# Antibody mutations against an archaeal nucleoside 2-deoxyribosyltransferase

The surface this antibody Fv covers is a glutamate-rich helix, a second helix beside it and nearby loops on nucleoside 2-deoxyribosyltransferase from a Nitrososphaerota archaeon. All structures and binding effects here are computed, not measured, and may be mistaken.

Target sequence: MKKAYLSVPMIANRSLDRARLLAEVIEEAGYKLASPWVVGPIENPDPRVLNVFLRDRKGAESSDVLVADVSAPSTGVGMEIMAAYLAKKRVVLVAKKGSVVSRMLQHMDGRELIEFEDEESMARQLLTTLRRNAPK

Starting antibody: VH: QVQLVQSGAEVKKPGASVKVSCKASGYSFTVRNLNWVRQAPGQGLEWMGDINMLIGVTQYDKKFQGRVTMTRDTSISTAYMELSRLRSDDTAVYYCARIPRPFHIYDQENVWGQGTTVTVSS VL: DIQMTQSPSFLSASVGDRVTITCRASQGIEKYLAWYQQKPEKAPKRLIYAASNLDSGVPSRFSGSGSGTEFTLTISSLQPEDFATYYCQQWYDKPLTFGQGTKLEIK

Antibody residues are marked VH or VL, and unmarked residues belong to the target. Numbering is sequential along each chain. Each mutant is compared with the parent sequence, the best design so far.

## 1. What does Y to Q at VL position 32 do?

The mutant is expected to be a weaker binder. VL Y32 rests against target K32, which glutamine only grazes, so the ring probably provides useful packing. VH R101 also loses its salt bridge to E28.

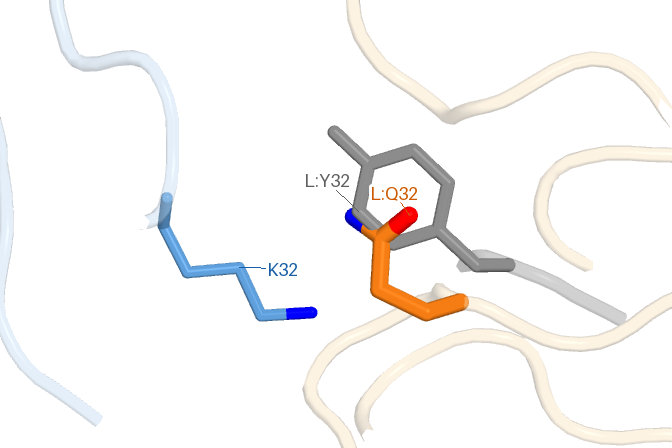
Y to Q at VL position 32 beside target K32, with the old side chain gray, the new one orange and target residues blue. Dashes in these pictures mark polar contacts in a single prediction; only those that persist from model to model count as bonds in the text.

## 2. What about N to S at VH position 52 with Y to N at VL position 92?

A weaker binder is expected. In the parent sequence, VH N52 brushes E24 and VL Y92 lies against M1. The mutant cannot be placed reliably, and neither mutation can be blamed alone.

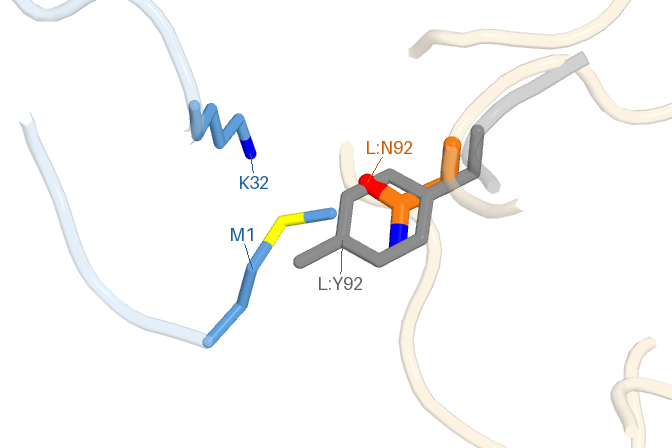
Y to N at VL position 92, with target M1 and K32.

## 3. How do R to Y at VH position 32 and I to E at VH position 55 fare together?

The pair is expected to give a much weaker binder, with no dependable pose. VH R32 originally contacts E24, while VH I55 packs against E120, A123 and R124. Glutamate near E120 could be repelled, but this mutant does not separate the two effects.

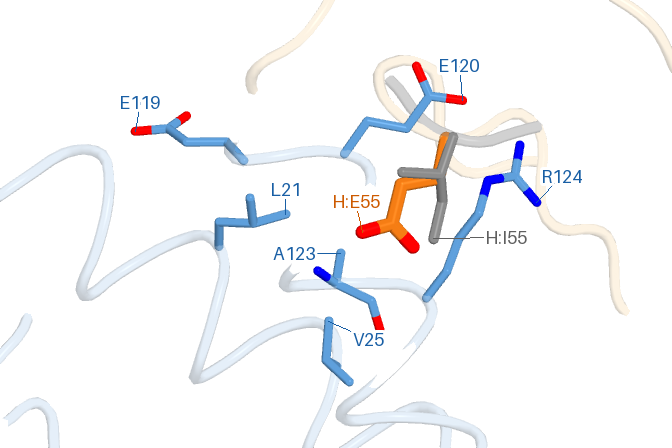
I to E at VH position 55, overlaid on the parent's pose, with target L21, V25, E119, E120, A123 and R124.

## 4. What follows from P to G at VH position 102?

Predicted binding is about the same, and the parent sequence stays. Either residue only skims E27. VH V31 gains packing against L21 while VH R32 loses it against E24, possibly an even trade.

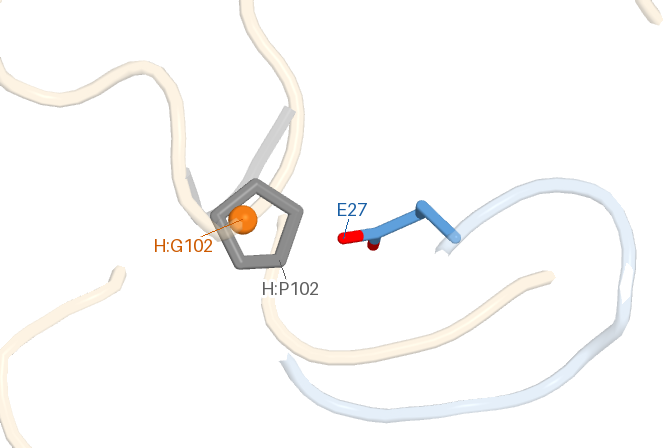
P to G at VH position 102, beside target E27.

## 5. What happens with R to H at VH position 101?

This is expected to be a far weaker binder, and its placement is uncertain. Arginine forms salt bridges with E27 and E28 and a hydrogen bond to the E27 backbone. Histidine, shorter and mostly neutral, probably cannot replace these.

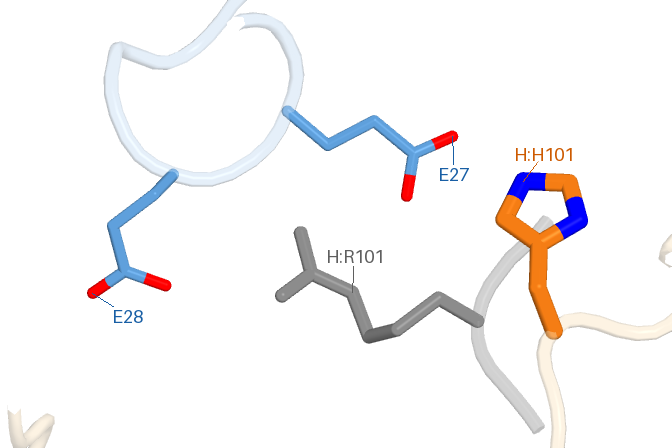
R to H at VH position 101, overlaid on the parent's pose, with target E27 and E28.

## 6. How does K to L at VL position 94 fare?

A much weaker binder is expected. No reliable pose emerges, but leucine has no charge with which to keep lysine's salt bridge to E28, a likely cause.

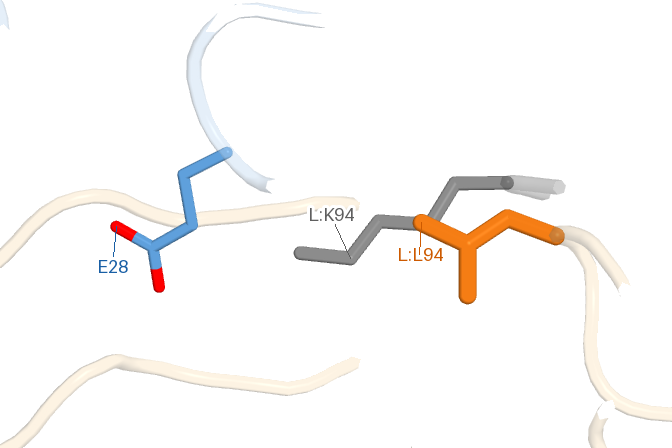
K to L at VL position 94, beside target E28.

## 7. What about R to K at VH position 101?

The mutant is expected to be a weaker binder, though it suffers less than the histidine mutant. Its pose is unsettled. Positive charge near E27 and E28 seems to help, but arginine's reach and multiple hydrogen bond donors may matter too.

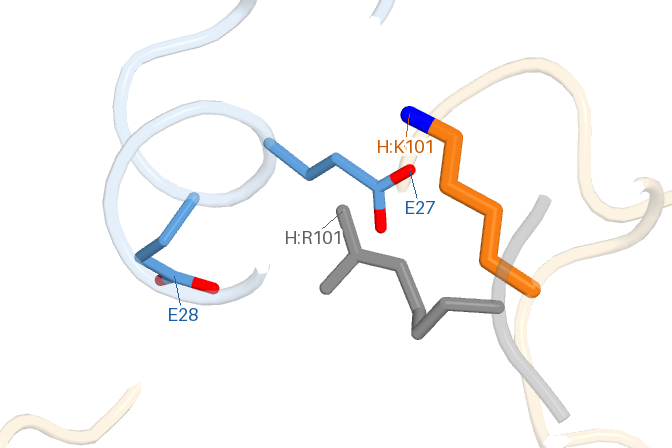
R to K at VH position 101, with target E27 and E28.

## 8. What does N to K at VH position 52 do?

It is expected to make a far weaker binder, with no trustworthy placement. Asparagine only brushes E24. Although an acidic neighbour might seem to invite lysine, burying its charge here may cost more than pairing returns.

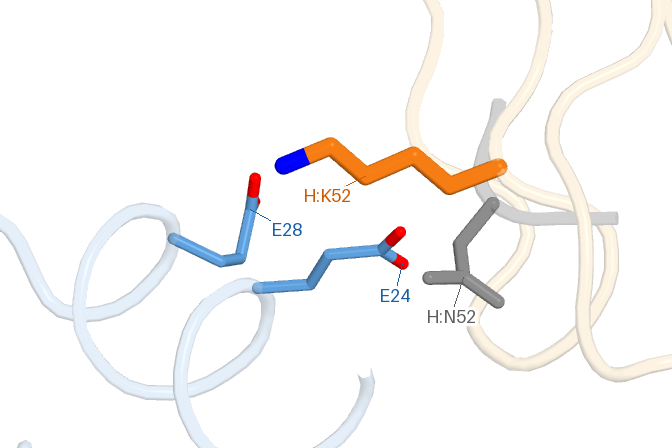
N to K at VH position 52, with target E24 and E28.

## 9. And I to K at VH position 55?

The expectation is a much weaker binder, of uncertain pose. Isoleucine sits against E120, A123 and R124, with a backbone hydrogen bond to R124. Mutants carrying either charge here fare poorly, suggesting that nonpolar packing is what counts.

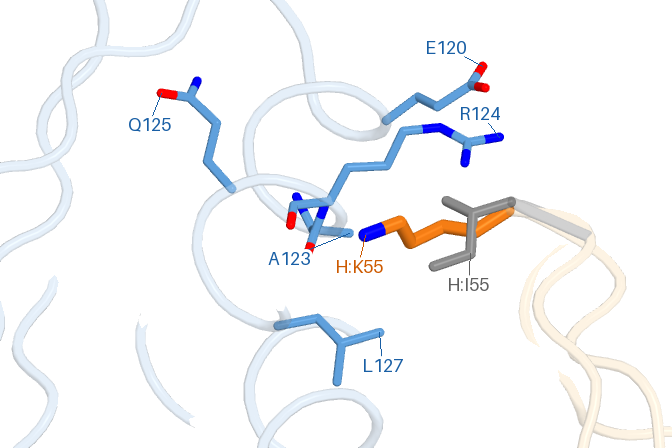
I to K at VH position 55, overlaid on the parent's pose, with target E120, A123, R124, Q125 and L127.

## 10. What comes of D to Y at VL position 93?

The mutant is expected to bind about as well and is not kept. Tyrosine packs against M1, which aspartate hardly reaches. Other changes may cancel out: VH N52 gains a hydrogen bond to E28, for example, while VH V57 loses its packing against L127.

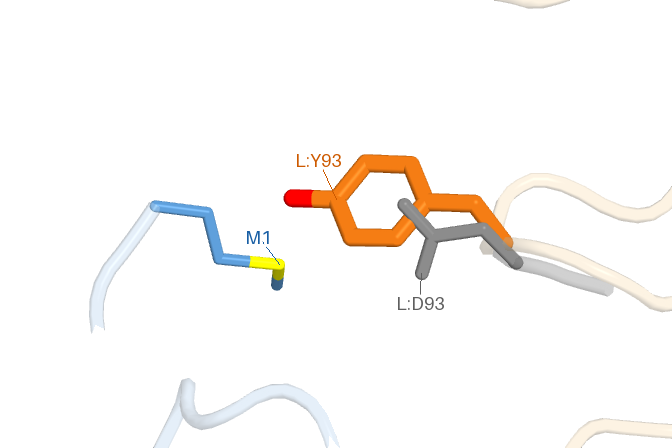
D to Y at VL position 93 beside target M1, with the parent overlaid on the mutant's pose.

## 11. How does N to Y at VH position 33 fare?

A far weaker binder is expected. Asparagine lightly touches E24 and E28, and there may be no room for a ring, though the mutant has no reliable pose to confirm this.

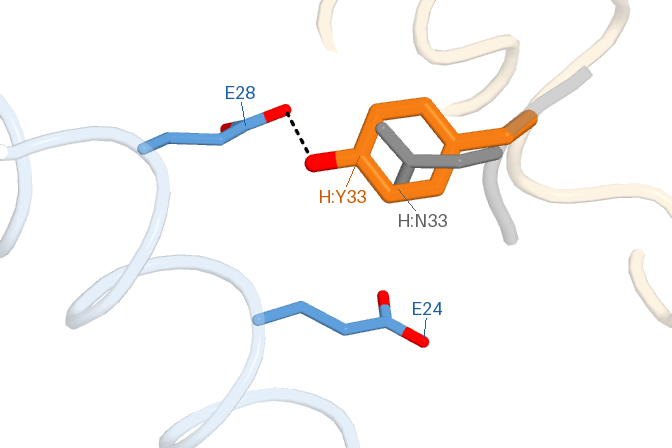
N to Y at VH position 33, with target E24 and E28.

## 12. What happens with H to E at VH position 104?

This mutant is expected to be a much stronger binder and becomes the parent sequence. Histidine grazes E24, whereas glutamate makes no lasting target contact. Neighbouring VH F103 gains packing against R20, but the contacts do not explain so large a change.

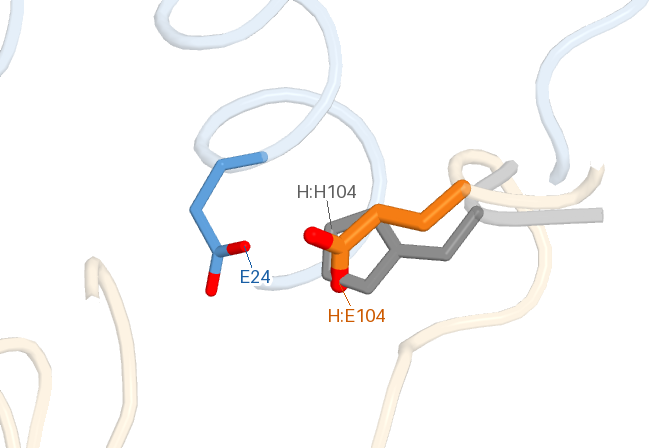
H to E at VH position 104, with target E24.

## 13. What about P to S at VH position 102 with Y to G at VH position 106?

Together they are expected to make a weaker binder, and both are dropped. Serine hydrogen-bonds to E27, where proline packs, and also contacts K32. Glycine gives up tyrosine's hold on V39, G40 and P41, and VH D107 loses its salt bridge to R20. These losses may outweigh the new bonds, though neither mutation is tested alone.

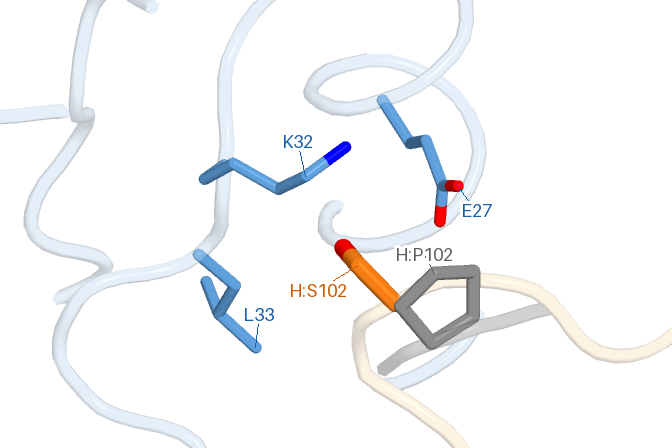
P to S at VH position 102, with target E27, K32 and L33.

## 14. What does V to Q at VH position 31 do?

Expected binding is essentially unchanged, so the parent sequence stays. Valine has no consistent target contact here, and glutamine merely skims D17, R20 and E24. VL Y92 loses its packing against M1.

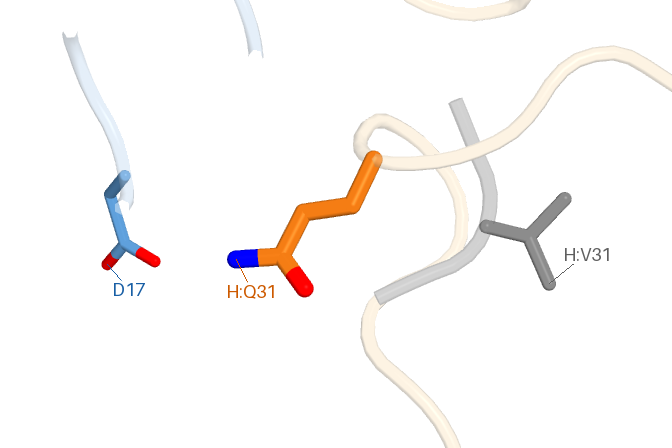
V to Q at VH position 31, beside target D17.

## 15. How does R to Y at VH position 32 fare alone?

A stronger binder is expected, and the mutation is carried forward. Arginine now scarcely reaches E24, while tyrosine lies against R20, and VH V31 gains contacts with D17 and R20. This packing may outweigh losses that include the salt bridge from VH R101 to E28. The result also points to VH E55 as the problem in mutant 3, although the parent sequence differs.

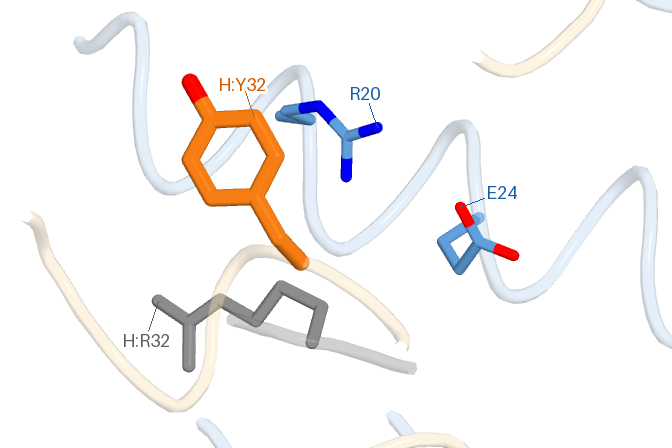
R to Y at VH position 32, with target R20 and E24.

## 16. What comes of V to Q at VH position 31 with N to F at VH position 52?

The double mutant is expected to be a stronger binder and becomes the parent sequence. Glutamine gives up valine's packing against D17, R20 and L21. Phenylalanine spreads across L21, E24, V25 and E28, where asparagine only brushes E24. VH R101 trades its E27 salt bridge for one with E28. The ring's cover of nonpolar surface is the likelier benefit, since the glutamine alone makes little difference in an earlier parent sequence.

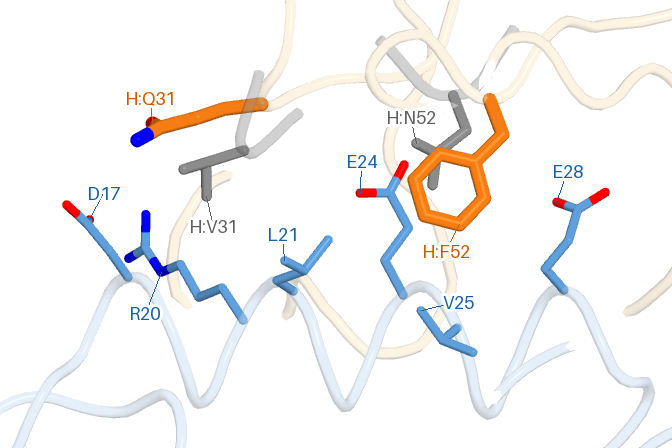
V to Q at VH position 31 and N to F at VH position 52, with target D17, R20, L21, E24, V25 and E28.

## 17. What happens with D to W at VH position 107?

The mutant is expected to be a weaker binder and is set aside. Tryptophan contacts G40 and P41 and hydrogen-bonds to the V39 backbone. That apparently does not repay losing aspartate's salt bridge to R20, along with some packing by VH F52 and VH Y106.

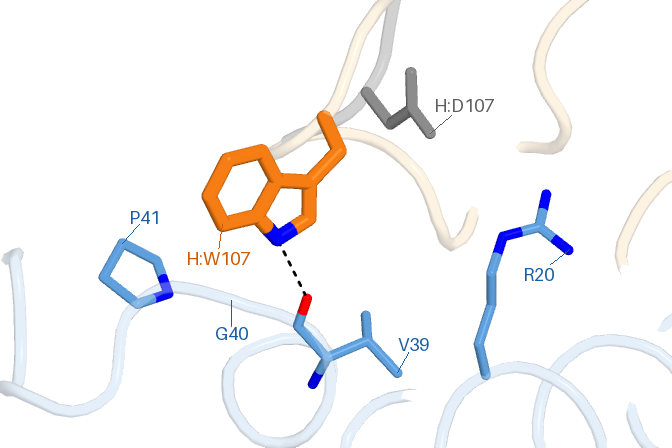
D to W at VH position 107, with target R20, V39, G40 and P41.

## Which design comes out best?

Mutant 16 leads, and is expected to be a much stronger binder than the start. It carries the new VH residues Q31, Y32, F52 and E104, and its interface is modelled with confidence.

Its sequence: VH: QVQLVQSGAEVKKPGASVKVSCKASGYSFTQYNLNWVRQAPGQGLEWMGDIFMLIGVTQYDKKFQGRVTMTRDTSISTAYMELSRLRSDDTAVYYCARIPRPFEIYDQENVWGQGTTVTVSS VL: DIQMTQSPSFLSASVGDRVTITCRASQGIEKYLAWYQQKPEKAPKRLIYAASNLDSGVPSRFSGSGSGTEFTLTISSLQPEDFATYYCQQWYDKPLTFGQGTKLEIK

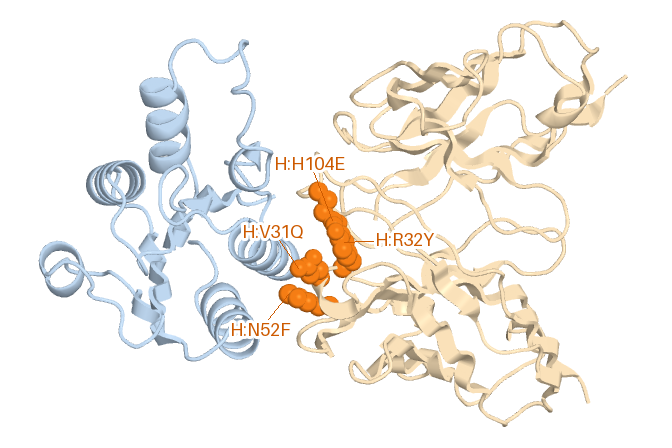
The whole final complex, with the target pale blue, the antibody pale orange and side chains that differ from the start as orange spheres.

## What does this target want from a binder?

The predictions favor specific charge pairs: VH R101 with E24 and E28, VL K94 with E28, and VH D107 with R20. Around them they favor aromatic rings, with VH F52 and VH F103 on the acidic helix, VH Y106 on the V39 to P41 loop and VL Y32 beside K32. Nonpolar VH I55 suits the second helix. VH Y32 and VH E104 are also preferred, the latter for unclear reasons.

The predictions argue against charge at VH position 55, lysine at VH position 52 and tyrosine at VH position 33. They also discourage swapping a salt-bridging side chain for an uncharged one, even when that adds packing.